The target is a DUF2922 domain-containing protein; the chain used here may be one domain of it. The binder is a nanobody of 113 residues. Everything below, shapes and outcomes alike, is computed, so read each binding effect as a model's forecast and not as a laboratory result.

Target sequence: MPTTKTLRLTFVTSDNKKASINVPEAAGDLEEVQVRDAMDKIANANVFERKGVDLYTKAQSAQYIERTTTSVFNDSKSM

Starting binder sequence: QVQLQESGGGLVQPGGSLRLSCAASGTFFLFVLMGWYRQAPGKERELVASILLAEDKQYAESVEGRFTISRDNVKNTLYLQMNSLKPEDTAMYYCRDYISESWGQGTQVTVSS

Predicted structure:
């Protein structure tokens, strides 16, 4: 299976909880300054809320997530 | 460098439909958070709809149920489907990419008998 790579952007909500945006198939070489700037722009826009809570008020963290699947066994190929 | 180009505006009768498109080009991070705005003569520009990625959407109360925002990640195109149009929807419509802080040049929508 091919490796997938997701960039998870985590924000503090207006009620001091966490909310994340998972950006699929993100470029794997984004610099910290680029990611911080993008998250600041999302926070400054402040155009999303749910049930009175603003979800993306302040950038907290960002991380790349990769998952690798290695087949150990697969009998379906004889079909 | 993000470039945004709106199209699809025009003259339509009340009750009619139009579909606006915003073709986008530029660097990565484009189109994570985008929106449609409109500005009628003598009024301030107002948010009509916003979309986070391709799924989480919000609408101005005045257009909810009539307008649908969507995007095509393959074509890098943002859409606004406008149904049941009213004269009050007459405005210049702009697309916005929040991360690049870019605006398009706008496309005119006129709803008149």
């Amino acid at each position: 299976m091919p490796t997938t790579k997701t960039l998870r952007l985590t924000f503090v909500t207006s009620d001091n909880k966490k909310a994340s945006i998972n950006v699929p198939e993100a470029a794997g070489d984004l610099e910290e300054v680029q990611v911080r700037d993008a998250m600041d722009k999302i926070a400054n826009a402040n155009v999303f809320e749910r049930k009175g809570v603003d979800l993306y008020t302040k950038a907290q963290s960002a991380q790349y997530i990769e998952r690798t699947t290695t087949s150990v066994f697969n009998d379906s190929k004889s079909m | 460098q993000v470039q945004l180009q709106e199209s699809g505006g025009g003259l339509v009768q009340p009750g009619g439909s139009l579909r606006l498109s915003c073709a986008a080009s530029g660097t990565f991070f484009l189109f994570v958070l985008m929106g449609w705005y409109r500005q009628a003569p003598g009024k301030e520009r107002e948010l009509v709809a916003s979309i986070l990625l391709a799924e989480d959407k919000q609408y101005a109360e005045s257009v909810e149920g009539r307008f649908t925002i969507s995007r095509d990640n393959v074509k890098n195109t943002l859409y606004l489907q406008m149904n049941s149009l009213k004269p009050e929807d007459t405005a210049m419509y702009y697309c916005r990419d929040y991360i690049s802080e870019s605006w398009g040049q706008g496309t005119q929508v006129t709803v008149s008998s």

The site is a mostly apolar surface. Target strands supply L9, I21, N22, V23, P24, F48 and E49, a helix supplies A38, K41, I42 and A45, and loops add L30, V47 and Y56. The polar features are few: exposed backbone, and charges at K41, E49 and nearby R50. The starting nanobody meets this surface with all three CDRs and with framework residue L47.

Each mutant below is compared with the parent, meaning the best design so far. Try to answer each question before reading on.

## Mutant 1: V32I, Y98F, I99V

Would the V32I, Y98F, I99V mutant bind the target better or worse than the parent, here the starting design?

Prediction: better than the parent. All three substitutions carry forward. In CDR1, V32 touches only target V23, while I32 reaches target I21, V23 and I42. In CDR3, F98 keeps Y98's contacts with target A45 and V47, and V99 keeps I99's with target A38 and I42. The larger apolar side chain at 32 plausibly helps, though the three changes are not tested apart.

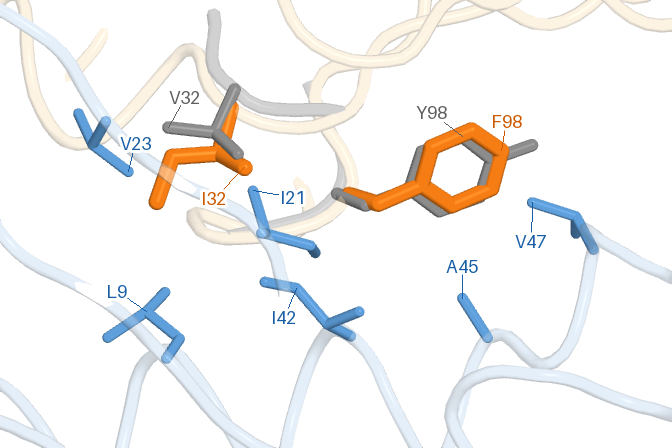
V32I and Y98F beside target I21, V23, I42, A45 and V47, with the old side chains gray, the new ones orange and the target blue. These views use one predicted model apiece and draw its polar contacts as dashes; some don't hold up in repeat predictions, and the text doesn't count them.

## Mutant 2: L33Q, L52Y, V99K

In a hypothetical where the parent acquires L33Q, L52Y and V99K, which direction would binding move?

Prediction: downward, and by a large margin. The parent stays as it is. Before the change, L33 in CDR1 lies against target I42, V47 and F48, L52 in CDR2 against target I21, F48 and Y56, and V99 in CDR3 against target A38 and I42. The model finds no reliable placement for the mutant, so its new contacts cannot be read. A likely factor is that polar glutamine and charged lysine replace apolar side chains on an apolar surface.

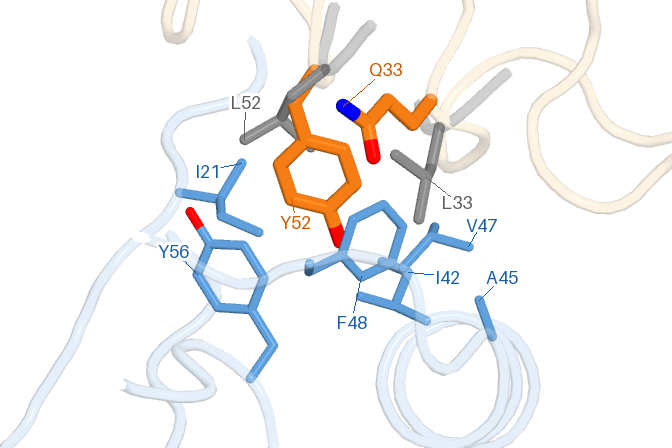
L52Y and L33Q near target I21, I42, V47, F48 and Y56.

## Mutant 3: L52V, D56E, F98Y

If the L52V, D56E, F98Y mutant were made, would it lose grip on the target?

Prediction: no, its grip stays about the same. The parent is kept. V52 retains all of L52's contacts, with target I21, F48 and Y56, and Y98 retains F98's with target A45 and V47. In CDR2, E56 still touches target F48 but gives up D56's salt bridge with target R50, while S50 gains contact with F48. The level result may reflect how much of the apolar contact survives.

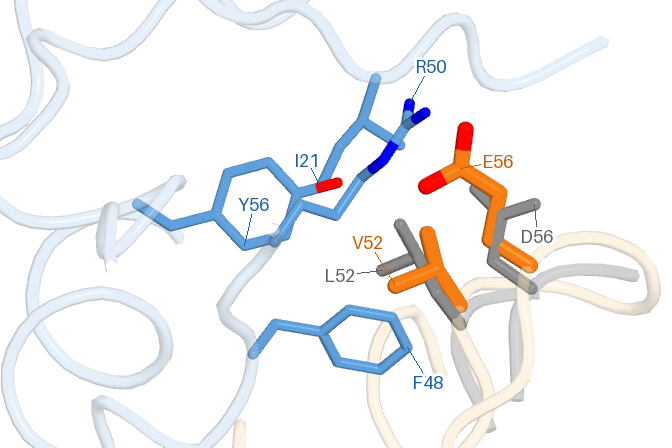
L52V and D56E near target I21, F48, R50 and Y56.

## Mutant 4: L52I, Q58N

With respect to the target, would you kindly let me know whether the L52I, Q58N mutant is predicted to be an improvement on the parent?

Prediction: yes, an improvement. Both CDR2 substitutions carry forward. I52 touches the same target residues as L52: I21, F48 and Y56. N58, like Q58, rests on target F48 and hydrogen-bonds through its side chain to the backbone of target E49. Nearby, the S50 side chain gains a hydrogen bond to the backbone of target V47, while L33 loses F48. The extra hydrogen bond may contribute, but the pair cannot be separated.

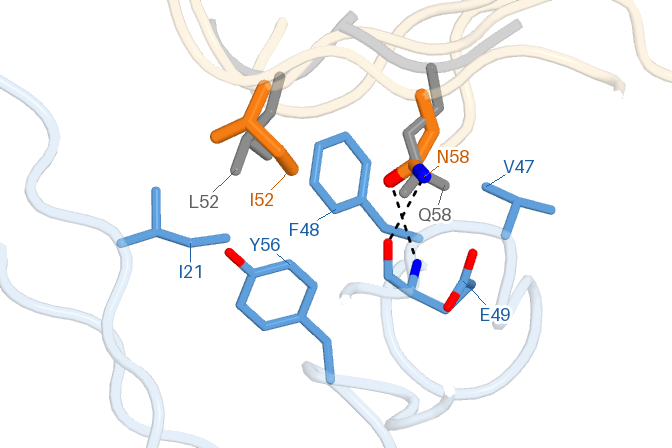
L52I and Q58N near target I21, V47, F48, E49 and Y56.

## Mutant 5: L33Y, D56W

Would L33Y and D56W likely compromise the hold of the binder on the target?

Prediction: yes, compromising it severely. The parent is unchanged. In it, L33 in CDR1 sits against target I42 and V47, and D56 in CDR2 touches target F48. The mutant has no trustworthy modelled position, so what Y33 and W56 would touch is unknown. Both new side chains are large aromatics, and a lack of room for them is a reasonable suspicion.

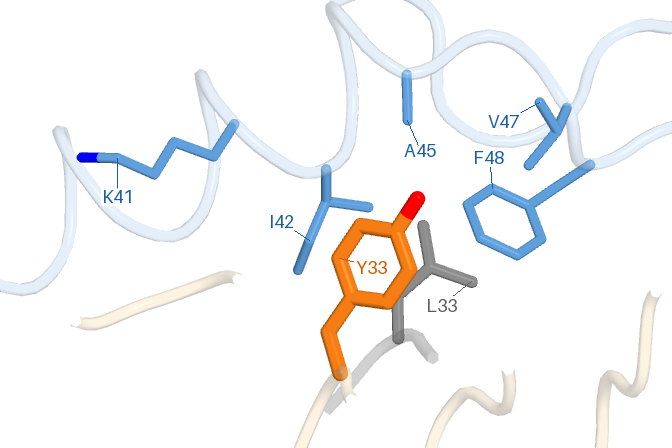
L33Y near target K41, I42, A45, V47 and F48.

## Mutant 6: F29W, L33A, I52L, A54T

Can F29W, L33A, I52L and A54T together be regarded as beneficial for engagement of the target?

Prediction: yes, beneficial. All four carry forward. In CDR1, F29 has no lasting contact, whereas W29 reaches target L30; A33 trades L33's contacts with target I42 and V47 for one with F48. In CDR2, L52 keeps I52's three partners and T54 only grazes target N22. Around them, S50 gains target V47 and L53 gains P24, while D56 loses F48. The added apolar contact from tryptophan may help, but no single change earns the credit.

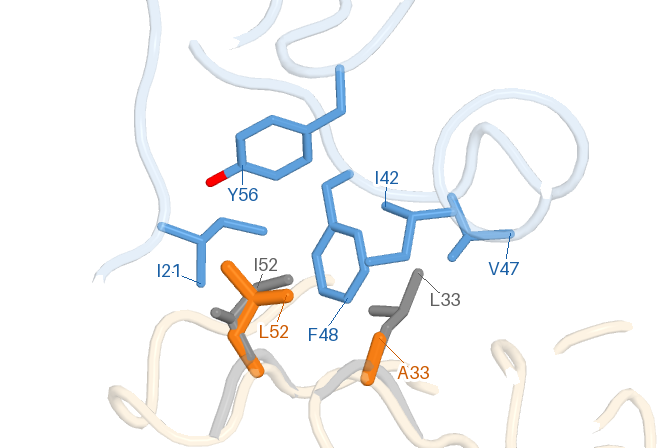
I52L and L33A near target I21, I42, V47, F48 and Y56.

## Mutant 7: L53W, N58F, V99Y

Would the L53W, N58F, V99Y mutant bind the target better or worse than the parent?

Prediction: far worse than the parent, which remains in place. There, L53 in CDR2 contacts target V23 and P24, N58 contacts target F48 and hydrogen-bonds to the E49 backbone, and V99 in CDR3 contacts target A38 and I42. The mutant's pose is too uncertain to interpret. One probable cost is that phenylalanine's side chain cannot form the hydrogen bond that N58 makes.

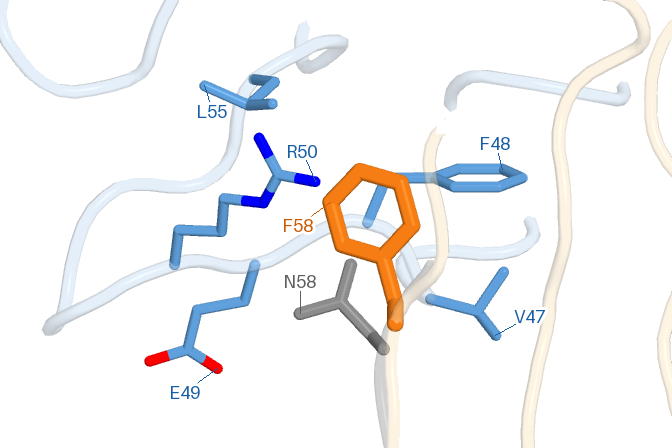
N58F near target V47, F48, E49, R50 and L55.

## Mutant 8: L30N, F31L

In a hypothetical where the parent acquires L30N and F31L, which direction would binding move?

Prediction: probably nowhere; it stays about flat, and the parent is retained. Both positions are in CDR1. Binder L30 makes only a marginal contact with target A38, and N30 rests on target V23 instead. Neither F31 nor L31 holds a steady contact. These side chains seem to carry little of the interface, which would explain the small effect.

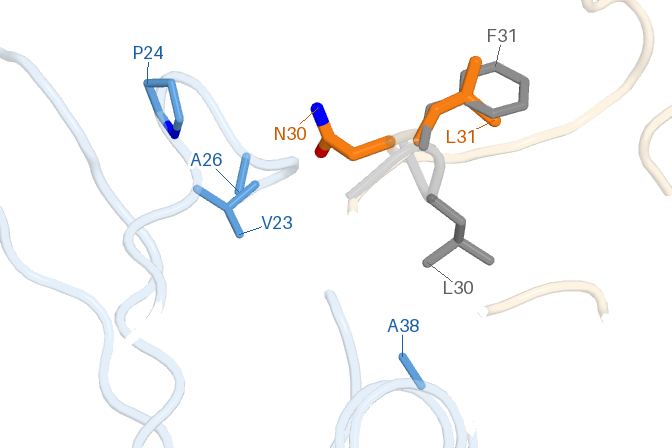
L30N and F31L near target V23, P24, A26 and A38.

## Mutant 9: I32Q, I51L, N58D

If the I32Q, I51L, N58D mutant were made, would it lose grip on the target?

Prediction: yes, its grip would loosen greatly. The parent stands. I32 in CDR1 touches target I21, V23 and I42, and Q32 holds none of them steadily. In CDR2, position 51 grazes target F48 before and after, and D58 keeps both N58's contact with F48 and its hydrogen bond to the E49 backbone. D56 gains a hydrogen bond to target Y56, but L53 loses P24. Polar glutamine in an apolar spot is the likeliest problem, though the changes come together.

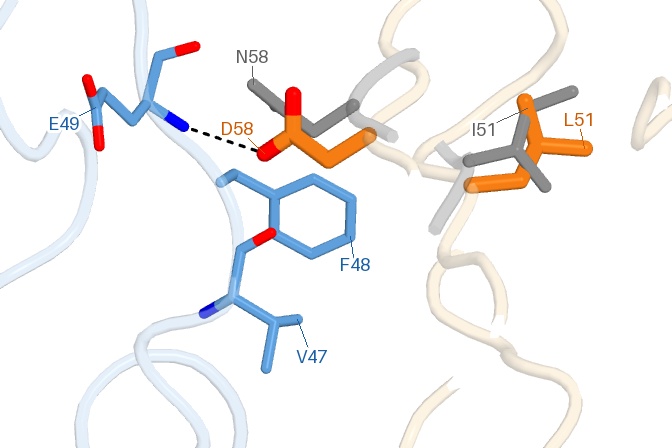
N58D and I51L near target V47, F48 and E49.

## Mutant 10: S50G, L52M, L53W, N58L

With respect to the target, would you kindly let me know whether the S50G, L52M, L53W, N58L mutant is predicted to be an improvement on the parent?

Prediction: no, a large step backward, so the parent holds. All four sites are in CDR2. M52 keeps L52's contacts. W53 swaps target V23 for I21, keeps P24 and adds a hydrogen bond to the N22 backbone. T54 also gains I21, and D56 a hydrogen bond to target Y56. Against this, G50 loses S50's hydrogen bond to the V47 backbone, and L58 loses N58's to the E49 backbone, touching V47 instead of F48. Those two lost hydrogen bonds may outweigh the gains.

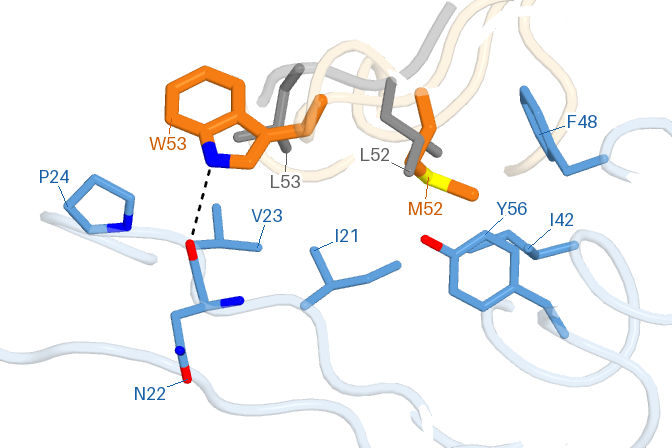
L52M and L53W near target I21, N22, V23, P24, F48 and Y56.

## Mutant 11: S50D, V99D

Would S50D and V99D likely compromise the hold of the binder on the target?

Prediction: yes, compromising it badly. The parent is not replaced. In CDR2, D50 gains a salt bridge with target R50 and keeps F48, but loses S50's hydrogen bond to the V47 backbone. In CDR3, D99 has only faint contacts where V99 lies firmly against target A38 and I42. The whole binder shifts: W29 loses target L30, L52 loses I21 and L53 loses P24, while F28 and L30 gain target L30 and I32 gains L9. A charge at 99 probably suits this apolar patch poorly, and the new salt bridge does not make up for the losses.

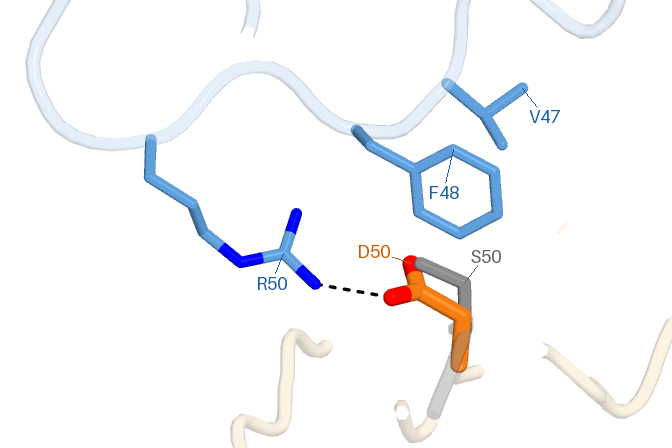
S50D near target V47, F48 and R50.

## Mutant 12: W29Y, I51L, L52P, F98R

Can W29Y, I51L, L52P and F98R together be regarded as beneficial for engagement of the target?

Prediction: no, strongly detrimental, and the parent stays. Its W29 touches target L30, I51 grazes F48, L52 meets I21, F48 and Y56, and F98 in CDR3 meets A45 and V47. No dependable arrangement emerges for the mutant. Arginine at 98 would set a charge against apolar A45 and V47, a plausible penalty, but four changes are mixed here.

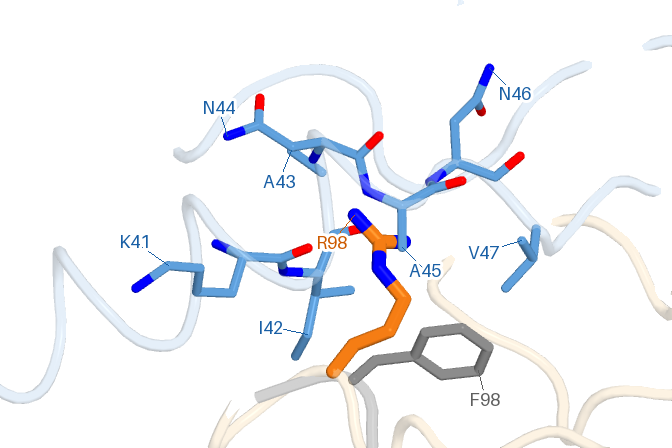
F98R, laid onto the earlier design's pose, near target K41, I42, A45 and V47.

## Mutant 13: L52F, T54I, N58D

Would the L52F, T54I, N58D mutant bind the target better or worse than the parent?

Prediction: far worse than the parent, which is kept. All three changes are in CDR2, where L52 touches target I21, F48 and Y56, T54 grazes N22, and N58 pairs its F48 contact with a hydrogen bond to the E49 backbone. The mutant's placement is unresolved. The rigid aromatic ring of F52 may fit less well than leucine, though the other changes could matter as much.

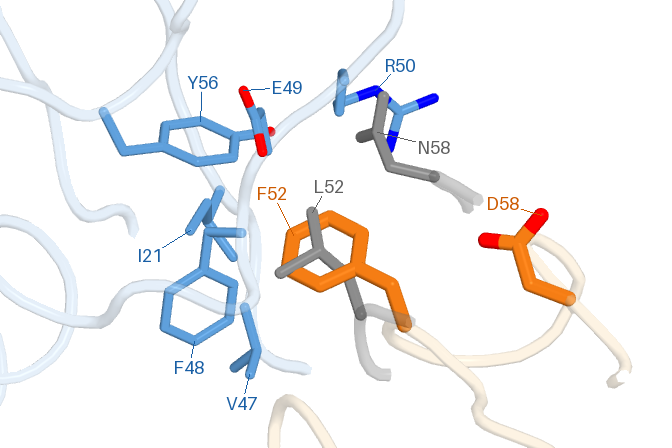
L52F and N58D near target I21, V47, F48, E49, R50 and Y56.

## Mutant 14: W29F, S50V, F98W

In a hypothetical where the parent acquires W29F, S50V and F98W, which direction would binding move?

Prediction: sharply downward, leaving the parent in place. F29 loses W29's contact with target L30. V50 keeps F48 but loses target V47 and the hydrogen bond to its backbone. W98 keeps A45 and exchanges V47 for F48. Elsewhere A33 loses F48, L47 loses V47 and L52 loses I21; T54 gains I21, D56 a hydrogen bond to target Y56, and N58 one to the V47 backbone. Valine's inability to hydrogen-bond through its side chain may be part of the cost.

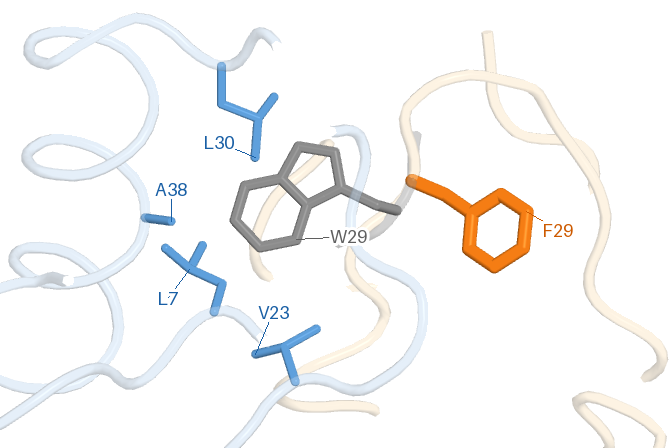
W29F near target L7, V23, L30 and A38.

## Mutant 15: L30I, L52W, L53F, D56E

If the L30I, L52W, L53F, D56E mutant were made, would it lose grip on the target?

Prediction: yes, its grip would loosen greatly, and the parent remains. In it, L30 and D56 make only marginal contacts, with target A38 and F48. L52 and L53 do more, covering target I21, F48 and Y56, and V23 and P24. The mutant cannot be placed with confidence. Two bulky aromatics side by side in CDR2 are the likelier trouble, since they replace the better-anchored residues.

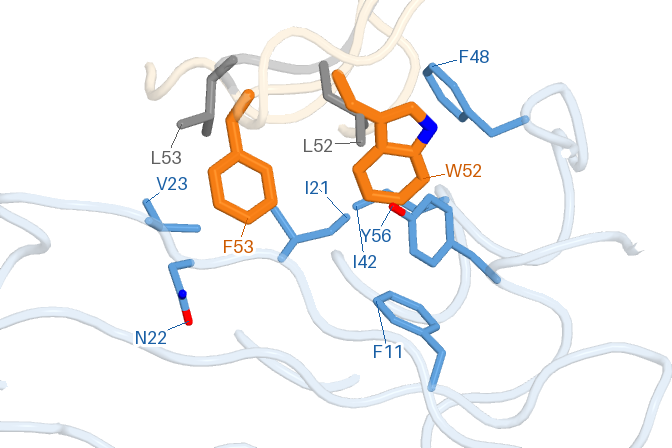
L52W and L53F, laid onto the earlier design's pose, near target I21, N22, V23, I42, F48 and Y56.

## Mutant 16: S50L, D56V, V99R

With respect to the target, would you kindly let me know whether the S50L, D56V, V99R mutant is predicted to be an improvement on the parent?

Prediction: no, a large step backward; the parent is unchanged. It uses S50 for target V47, F48 and the V47 backbone hydrogen bond, D56 for a slight touch on F48, and V99 for A38 and I42. The modelled pose of the mutant is unreliable. Arginine probably places an unwelcome charge where V99 meets apolar residues, but L50 also forfeits a hydrogen bond, so the blame is shared.

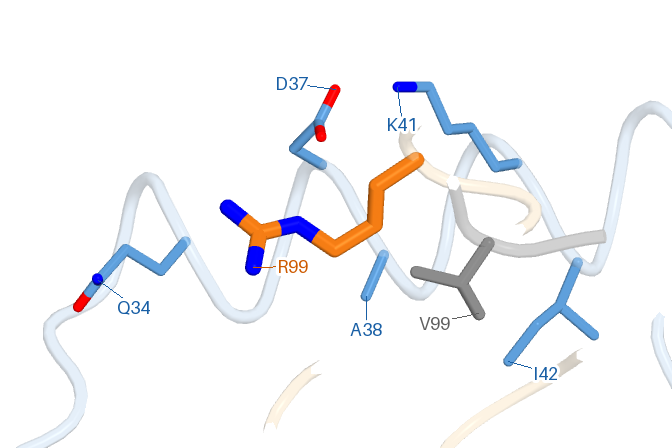
V99R near target Q34, D37, A38, K41 and I42.

## Mutant 17: L53S, V99W

Would L53S and V99W likely compromise the hold of the binder on the target?

Prediction: yes, compromising it heavily. The parent stays. In CDR2, S53 gains a hydrogen bond to the backbone of target N22 but drops L53's contacts with V23 and P24. In CDR3, W99 keeps target A38 and loses I42, despite being larger than valine. The lost apolar contact seems to count for more than the single polar gain.

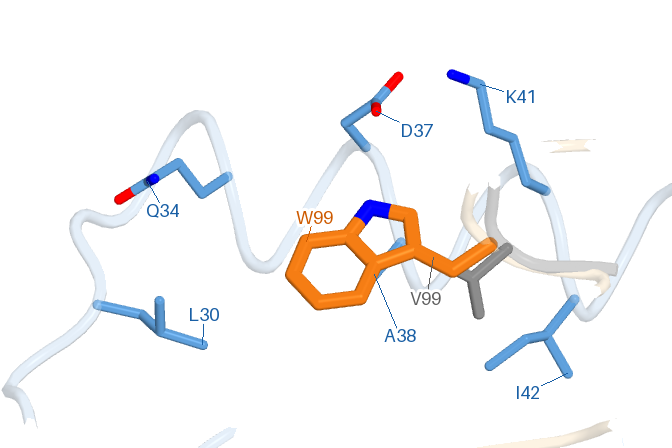
V99W near target L30, Q34, D37, A38, K41 and I42.

## Mutant 18: I32V, D56N, N58D

Can I32V, D56N and N58D together be regarded as beneficial for engagement of the target?

Prediction: no, strongly detrimental, and the parent is retained. V32 keeps target I21 and V23 but loses I42. N56 has faint contacts with target F48, R50 and Y56. D58 preserves N58's contact with F48 and the hydrogen bond to the E49 backbone, yet its negative charge now lies close to that of E49. Repulsion there is a fair inference, but so few lost contacts do not fully explain so large a drop.

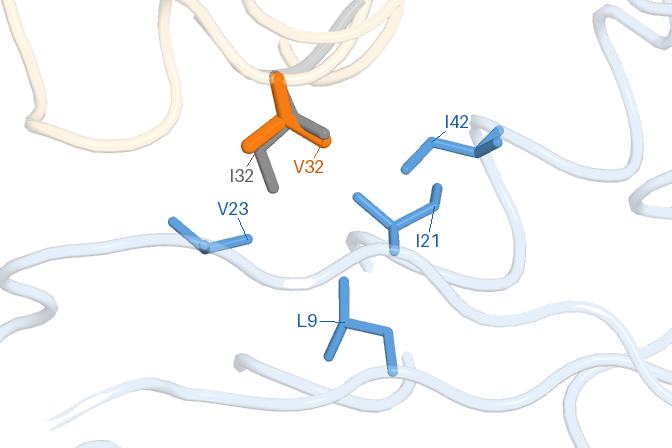
I32V near target L9, I21, V23 and I42.

## Mutant 19: I32G, L53M, F98Q

Would the I32G, L53M, F98Q mutant bind the target better or worse than the parent?

Prediction: far worse than the parent. In the parent, I32 covers target I21, V23 and I42, L53 covers V23 and P24, and F98 covers A45 and V47. The mutant yields no pose worth reading. Glycine has no side chain to offer and glutamine is polar, so the loss of apolar surface at 32 and 98 is a sensible suspect.

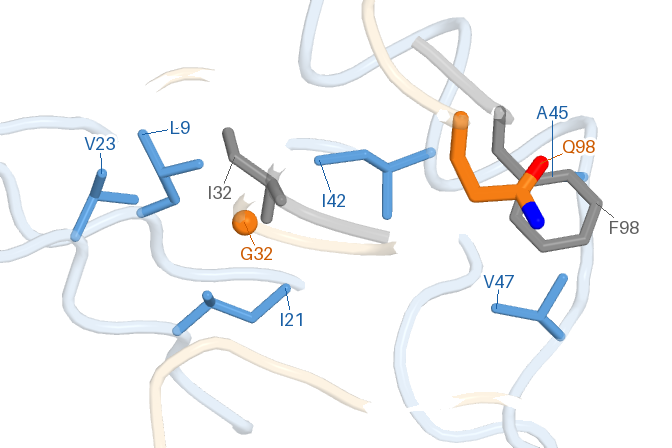
F98Q and I32G near target L9, I21, V23, I42, A45 and V47.

## What this target wants from a binder

The best design overall is the one reached with mutant 6, predicted to bind far better than the start.

Final binder sequence: QVQLQESGGGLVQPGGSLRLSCAASGTFWLFIAMGWYRQAPGKERELVASILLTEDKNYAESVEGRFTISRDNVKNTLYLQMNSLKPEDTAMYYCRDFVSESWGQGTQVTVSS

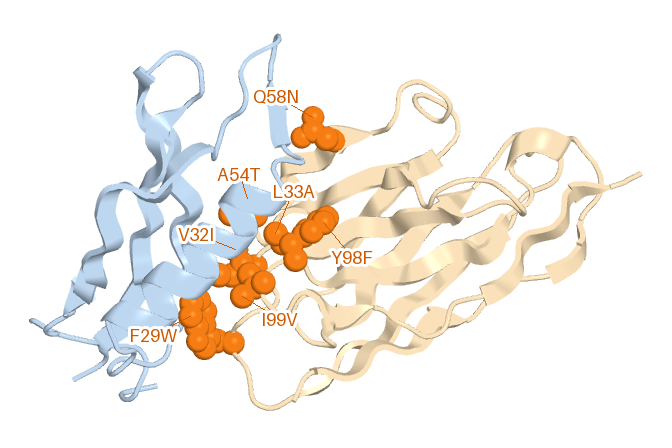
The whole final complex, target pale blue and binder pale orange, with the side chains that differ from the start as orange spheres.

The predictions favor an apolar core with a few well-placed polar contacts. Position 32 wants isoleucine, which spans target I21, V23 and I42; glutamine and glycine there appear only in losing mutants. Position 52 accepts leucine, isoleucine or valine, while tyrosine, phenylalanine, tryptophan and proline all accompany large losses. Leucine is the safe choice at 53. At 99, a small branched apolar residue, valine or isoleucine, suits target A38 and I42; charged or aromatic replacements all sit in losing sets. At 98, phenylalanine or tyrosine suits A45 and V47, but arginine, glutamine and tryptophan do not appear to.

Two polar side chains deserve protection: S50, bonded to the V47 backbone, and N58, bonded to the E49 backbone. Every replacement tried for either accompanies a large loss. Aspartate at 58 is a particular risk beside E49.

In CDR1, tryptophan at 29 and alanine at 33 belong to the best design, while positions 30 and 31 look more forgiving. L47, on target V47, and E101, against oppositely charged K41, are never varied, so keeping them is simply prudent.

Since every mutant combines substitutions, these are leanings and not isolated effects. What to avoid, on present predictions, is charge on the apolar patch, added aromatic bulk at 33, 52, 53 or 99, and any trade of S50 or N58 for a side chain that cannot hydrogen-bond.